# Mutations in a minibinder against a Bacilli acetyltransferase

The target was an acetyltransferase from Bacilli.

Target sequence: MILHTERLTLLSCTPKALETYAASGYSYGPHIESFLEDLAIDPELHGWGVWLVIHTEENRMIGDMGFKDRPNTEKEVEVGYGIFPDYQNRGYATEGLKALIKWAFQIKGVHVIKADCQTDNLPPKRVLAKVGMQLSYQQNRLDYWILKKDSCQ

Starting binder sequence: MLSRKQKKFIRLLARLLVDFSEEKAEELFREIVENNDIELIREIARAKGPTGWGANVFSREEDFSDFSIDDLVELFLKEHRRVVRLKKRRKRR

Predicted complex (target, then binder):
């Protein structure tokens, strides 16, 4: 699966996609290889895990984002993202995440997008607000963010 | 029995700790699970990934209170041995 934005190509991660873009010596986090193992066992996870964030003009991976799991019975998913430091603060996380949210709502029939974050080391709050998510509540060490599909009400 | 999310947590943790010896990886796993040491997970995860996305995957603590720690360690070490072997195969000349 491929999504296009103004500056980005979002590519649902497969072994072939990872081989293509990571052959330049990138170090992967443990979540990418774990997802690829899960995908090999369960093809229905395609699109519900890691997506490579490719800068279209530079033709290189600048981060990854995606979903923690497939939609639950209430059609809810959780999202996460990470952009390489040299590409941060350029609107790429917001641009890419907006496209994934649109894909989930409009193409896959998701009703609710959720995210959680901690306040100490991760600067996700501005990105989550810019994609239209609202802080729902704070409990323990987590901020819980939610976005409902308004057009379906 | 472990849920799919609990099994996923153990597999991810085994990959996070792949560069540690089996003995050190067990020590870290016990500390993380028994003491809910999420800060240790995040410190290690931030050092591993260029994006920091790995830390976000561990942003939520899984509950293992219904399980024997020794049984959890056995599952973790089986997975750790597997991922260590896979990494050595990728590094061979």

All structures and changes in binding were computational predictions, not laboratory measurements.

## Round 1: N to M at position 36, I to Q at position 38

For the M36 and Q38 variant, predicted affinity stayed about level with the starting design, which was retained. Neither loop position 36 nor position 38 in helix 3 held a stable contact with the target, before or after mutation.

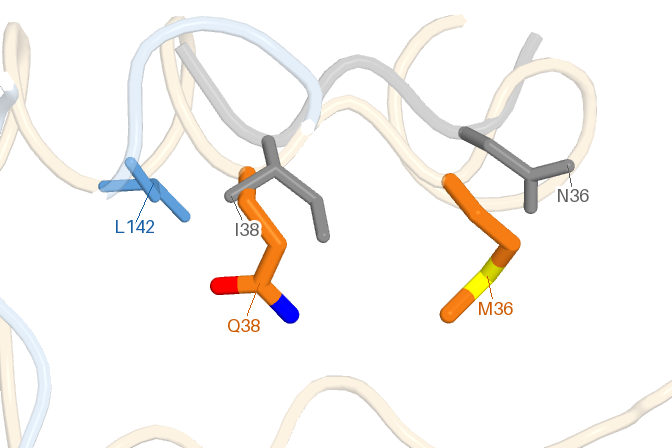
I to Q at position 38 and N to M at position 36, with the old binder overlaid on the new pose, old side chains gray, new ones orange and target L142 blue. Here and below, any dashes link polar atoms that lie close in one sampled model; only those that persist from model to model count as bonds in the text.

## Round 2: R to F at position 15

Incorporating F15 boosted predicted affinity, and the mutation was kept. In helix 1, R15 had rested against target P30, E33 and S34 and formed salt bridges with E33 and E37. F15 gave up the bridges but packed against all four residues, suggesting that this helix face rewarded nonpolar contact. Binder K8 also gained a salt bridge to target D38, and binder R11 a hydrogen bond to target S34.

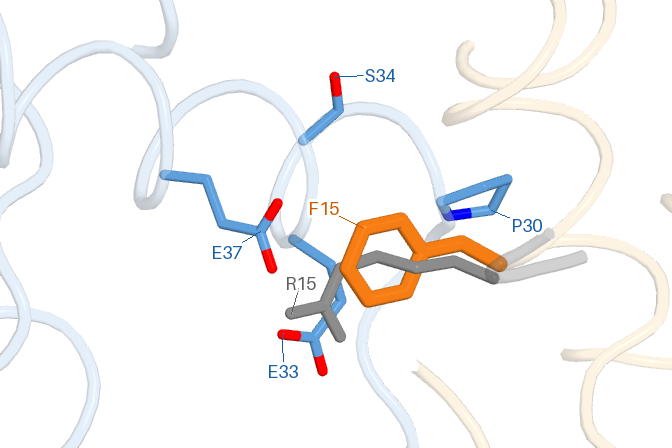
R to F at position 15, with target P30, E33, S34 and E37.

## Round 3: F to R at position 15, V to Y at position 57

Adding R15 and Y57 made modelled binding weaker than in the best design so far, and both were dropped. R15 recovered its salt bridges, but the contacts just gained by binder K8 and R11 disappeared. In the loop, Y57 kept valine's contact with target H31 and also reached K68. The reversal alone could explain the loss, leaving the tyrosine's effect unclear.

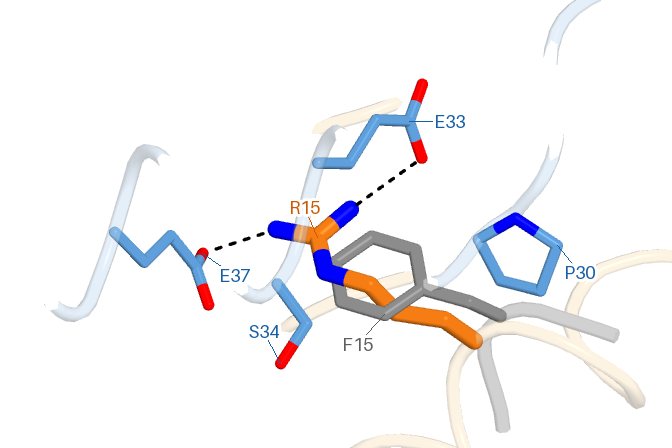
F to R at position 15, with target P30, E33, S34 and E37.

## Round 4: R to E at position 11, R to F at position 42

There was reason to expect weaker binding with E11 and F42, so neither was kept. In helix 1, R11 had formed salt bridges with target E37 and D38. E11 put a negative charge beside these acids, probably causing repulsion. In helix 3, F42 lay against target Q118, as R42 had.

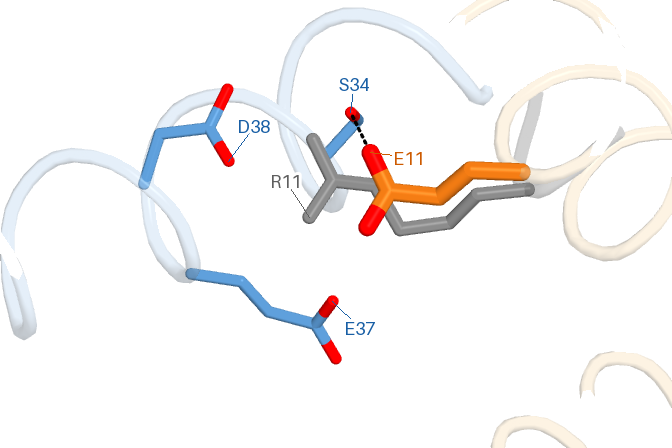
R to E at position 11, with target S34, E37 and D38.

## Round 5: P to H at position 50, L to K at position 86

Binding was evaluated for H50 and K86, which together were predicted to help and were carried forward. Loop residue 50 moved from target Y26, F84 and P85 to S27, G29 and P30. In helix 4, L86 had only grazed target E37, whereas the positively charged K86 formed a salt bridge with it. Either mutation could have supplied the gain.

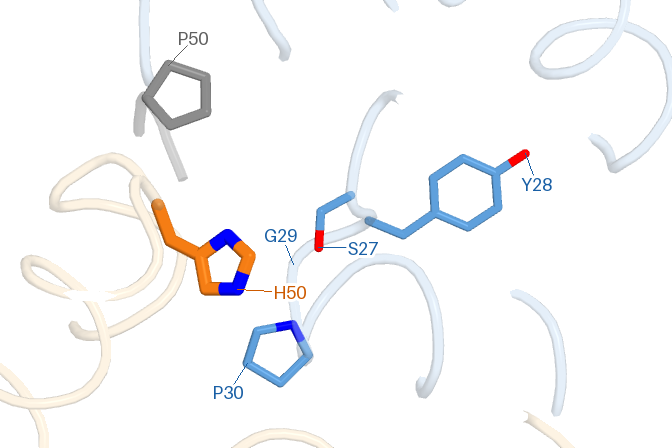
P to H at position 50, overlaid on the new pose, with target S27, Y28, G29 and P30.

## Round 6: F to L at position 15, R to K at position 90

For the L15 and K90 variant, predicted affinity rose, making it the best design so far. The smaller L15 preserved packing against target P30, E33 and S34, and K90 in helix 4 preserved the salt bridge to target E33. New hydrogen bonds joined the backbone of binder K48 to target S27, and binder H50 to target S27 and Y28. These may have outweighed some lost packing around target P30 and E37.

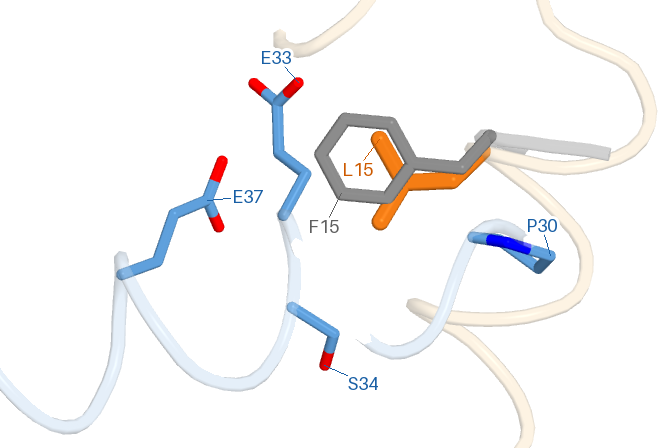
F to L at position 15, with target P30, E33, S34 and E37.

## Round 7: E to M at position 61, R to K at position 92

Incorporating M61 and K92 boosted computed affinity, and both were kept. Neither loop position 61 nor position 92 in helix 4 touched the target consistently in either design, so the contacts did not explain the gain.

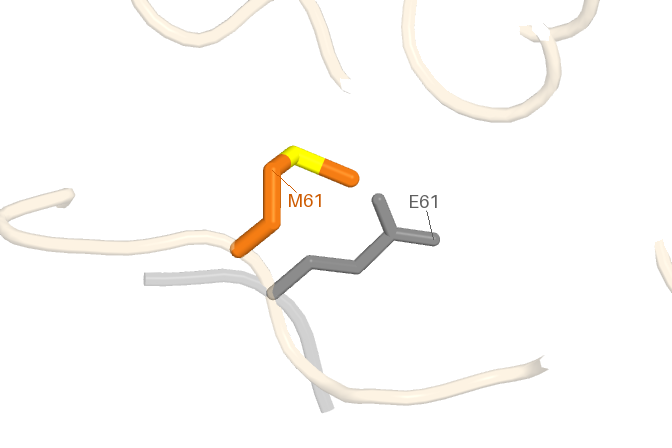
E to M at position 61, with no target residue near enough to draw.

## Round 8: L to M at position 16, I to S at position 38

Adding M16 and S38 made predicted binding weaker, and the pair was discarded. In helix 1, M16 packed against target P30, which L16 had only brushed, while position 38 still made no lasting contact. Binder R60 lost its packing against target L142, but the contacts offered no clear cause.

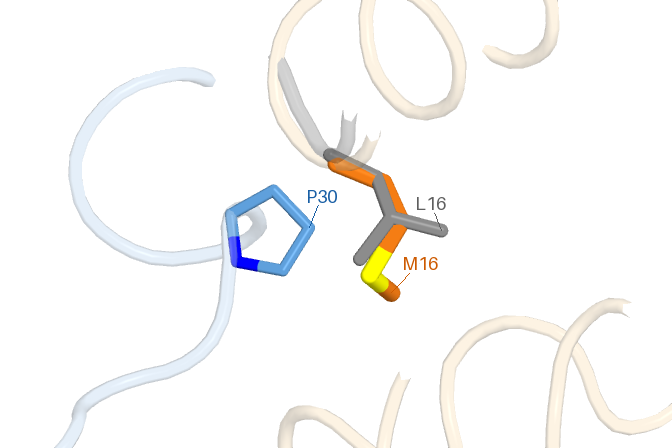
L to M at position 16, with target P30.

## Round 9: L to I at positions 15 and 16

There was reason to expect much weaker binding with I15 and I16, and both leucines stayed. I15 met the same target residues as L15, and I16 packed against target P30. However, binder T51 and W53 lost backbone hydrogen bonds to target S27 and D64, respectively. Isoleucine branches close to the backbone and suits helices less well than leucine, so the pair may have disturbed helix 1 and the binding loop.

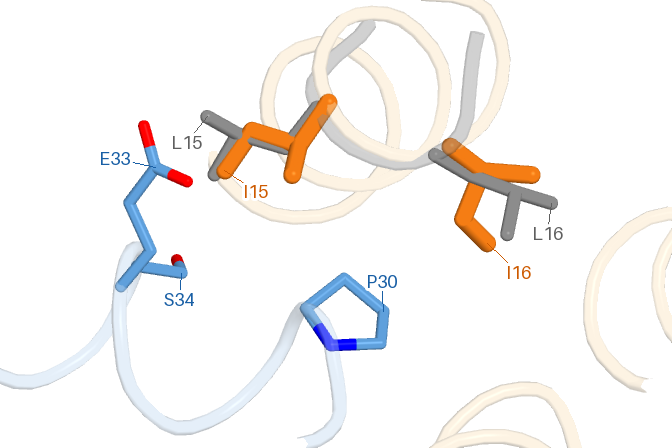
L to I at positions 15 and 16, with target P30, E33 and S34.

## Round 10: G to N at position 54, S to I at position 59

Binding was evaluated for N54 and I59, which hurt it in the prediction and were dropped. The nonpolar I59 could not replace serine's hydrogen bonds to target K68 and D116. N54 added bulk to the same loop, where glycine had skimmed target G29, H31 and D64. Either could have caused the accompanying shift in pose, in which binder V57 and F58 lost contact with target H31 and P30, respectively.

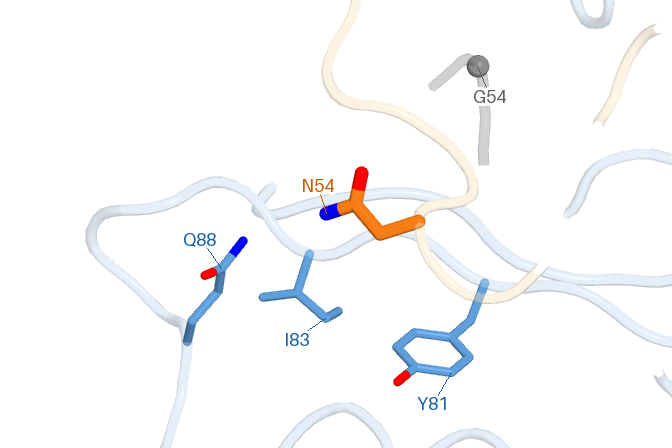
G to N at position 54, overlaid on the new pose, with target Y81, I83 and Q88.

## Round 11: R to E at position 82

For the E82 variant, predicted affinity fell sharply, so R82 was retained. This single mutation in helix 4 removed a salt bridge to target E37, and binder R11 also lost its hold on target S34. Reversing the charge probably made the helix a poor match for this acidic surface.

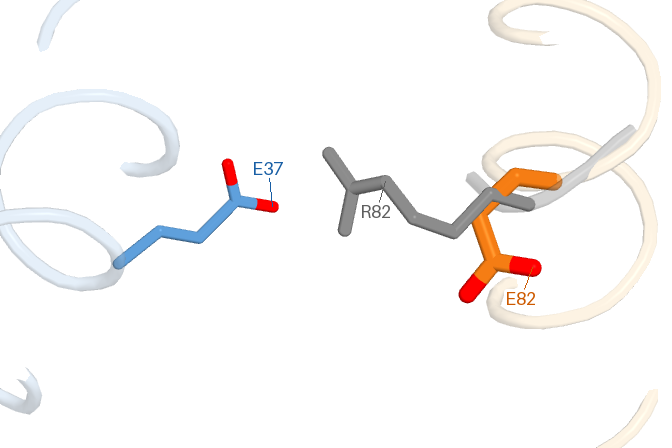
R to E at position 82, with target E37.

## Round 12: H to K at position 50, R to Y at position 60

Incorporating K50 and Y60 greatly reduced modelled affinity, and neither was kept. H50 had packed against target Y28 and G29 and hydrogen-bonded to the Y28 backbone, whereas K50 scarcely reached target S27. Further along the loop, R60 had formed salt bridges with target E78 and D116, but the uncharged Y60 only leaned on target K68. The pose shifted, plausibly because both anchors were lost.

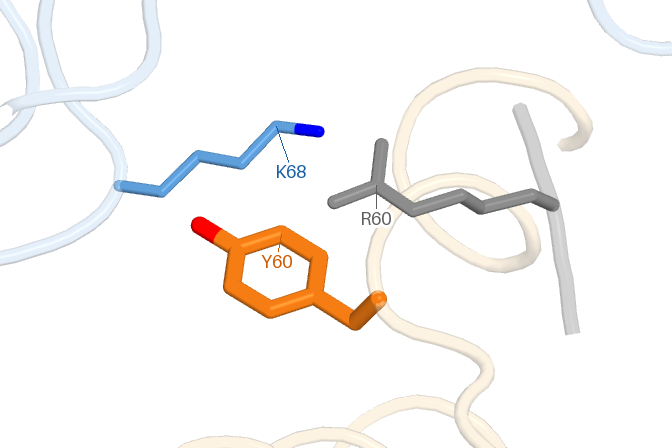
R to Y at position 60, overlaid on the new pose, with target K68.

## Round 13: H to A at position 50, W to L at position 53

Adding A50 and L53 made predicted binding far weaker, and the variant was set aside. A50 retained none of histidine's contacts. Loop residue W53 had covered target H31, V50, D64 through F67, G80 and Y81, and the smaller L53 no longer reached target V50 or M65 through F67. Both losses may have contributed.

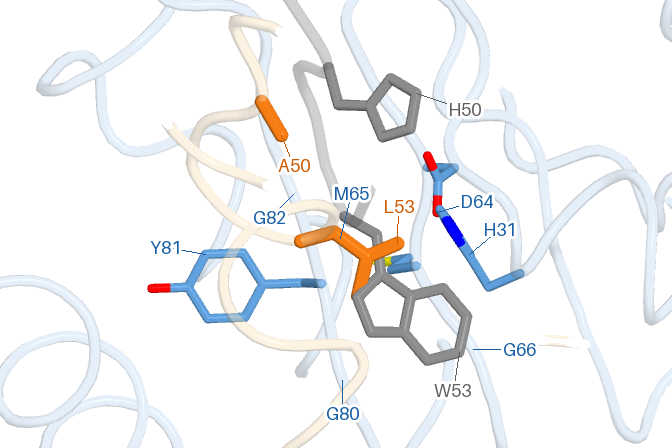
W to L at position 53 and H to A at position 50, with target H31, D64, M65, G66, G80, Y81 and G82.

## Round 14: R to N at position 60, R to Q at position 82

There was reason to expect much weaker binding with N60 and Q82, so both arginines stayed. N60 exchanged the salt bridges to target E78 and D116 for a hydrogen bond to target Y144. Q82 lost the bridge to target E37, and binder R11 lost its bridge to target D38. Neutral polar side chains apparently could not replace this pair of charges.

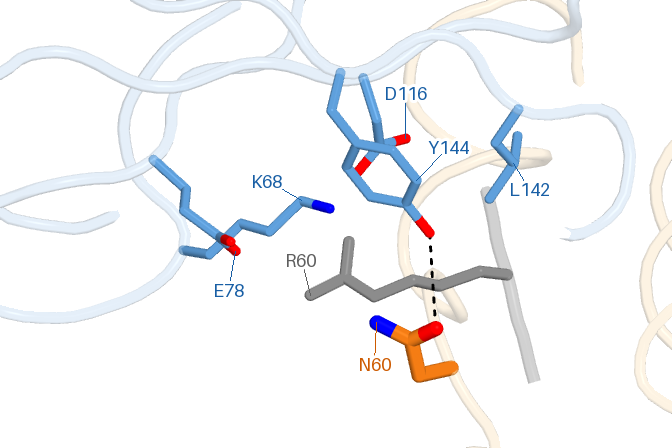
R to N at position 60, with target K68, E78, D116, L142 and Y144.

## Round 15: R to K at position 11, H to Y at position 50

Binding was evaluated for K11 and Y50, which were predicted to neither help nor hurt appreciably and were not adopted. K11 maintained the salt bridges to target E37 and D38, suggesting that charge mattered more than shape there. Y50 lacked the hydrogen bond to target Y28, but its packing against target S27, G29 and P30 may have compensated.

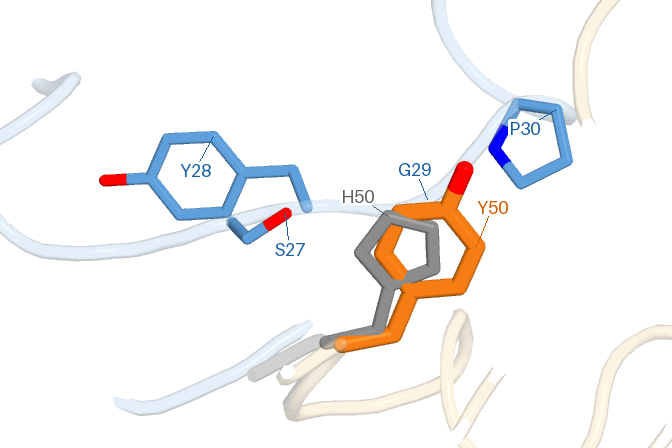
H to Y at position 50, with target S27, Y28, G29 and P30.

## Round 16: R to I at position 42, W to A at position 53

For the I42 and A53 variant, predicted affinity fell, leaving the best design so far unchanged. I42 lost the contact with target Q118, and A53 reached only target H31 and Y81, probably leaving tryptophan's site underfilled. The drop was milder than in round 13, but different partner mutations prevented a direct comparison of alanine with leucine.

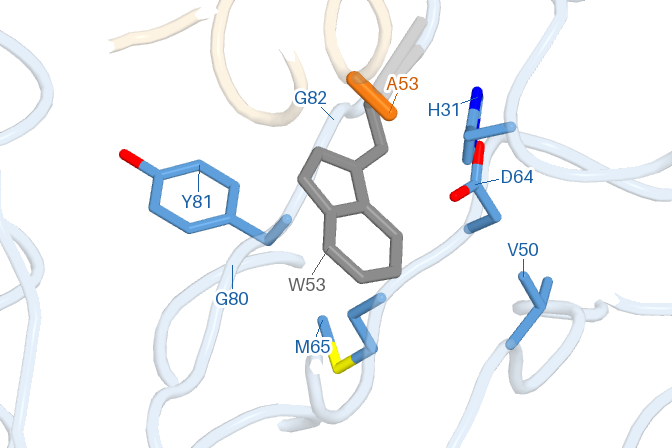
W to A at position 53, with target H31, V50, D64, M65, G80, Y81 and G82.

## The final design and what the predictions favored

The best design overall came from round 7 and differed from the start by carrying L15, H50, M61, K86, K90 and K92. It was predicted to bind far better than the starting design, with a confidently modelled interface.

Final binder sequence: MLSRKQKKFIRLLALLLVDFSEEKAEELFREIVENNDIELIREIARAKGHTGWGANVFSRMEDFSDFSIDDLVELFLKEHRRVVRKKKRKKKR

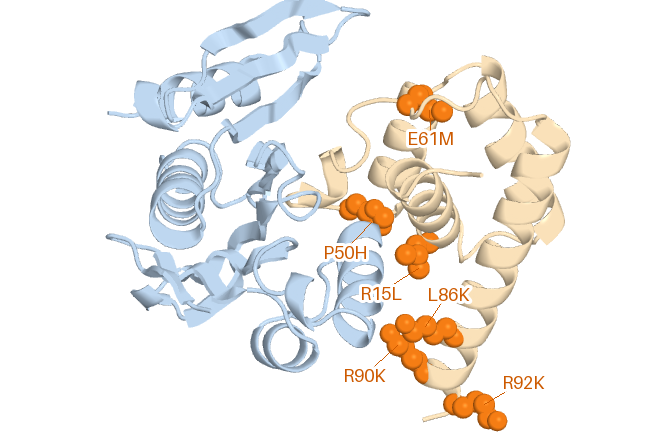
The final complex, with the target pale blue, the binder pale orange and side chains that differ from the start as orange spheres.

The predictions favored positive charge facing the target's acids: binder positions 11, 82, 86 and 90 toward the helix bearing E33, E37 and D38, and binder R60 toward target E78 and D116. Position 15 favored a nonpolar side chain, with phenylalanine improving on arginine and leucine serving in the best design. In the binder's loop, the favored arrangement had a ring at 50, tryptophan at 53 against the target's strands, glycine at 54 and a small hydrogen-bonding residue at 59.

Only positions 15 and 82 were mutated alone, so the other preferences were less certain. With that limit, the predictions argued against acidic residues at binder positions 11 or 82, neutralizing 60 and 82 together, paired isoleucines at 15 and 16, added bulk at 54 and 59, and smaller side chains at 53.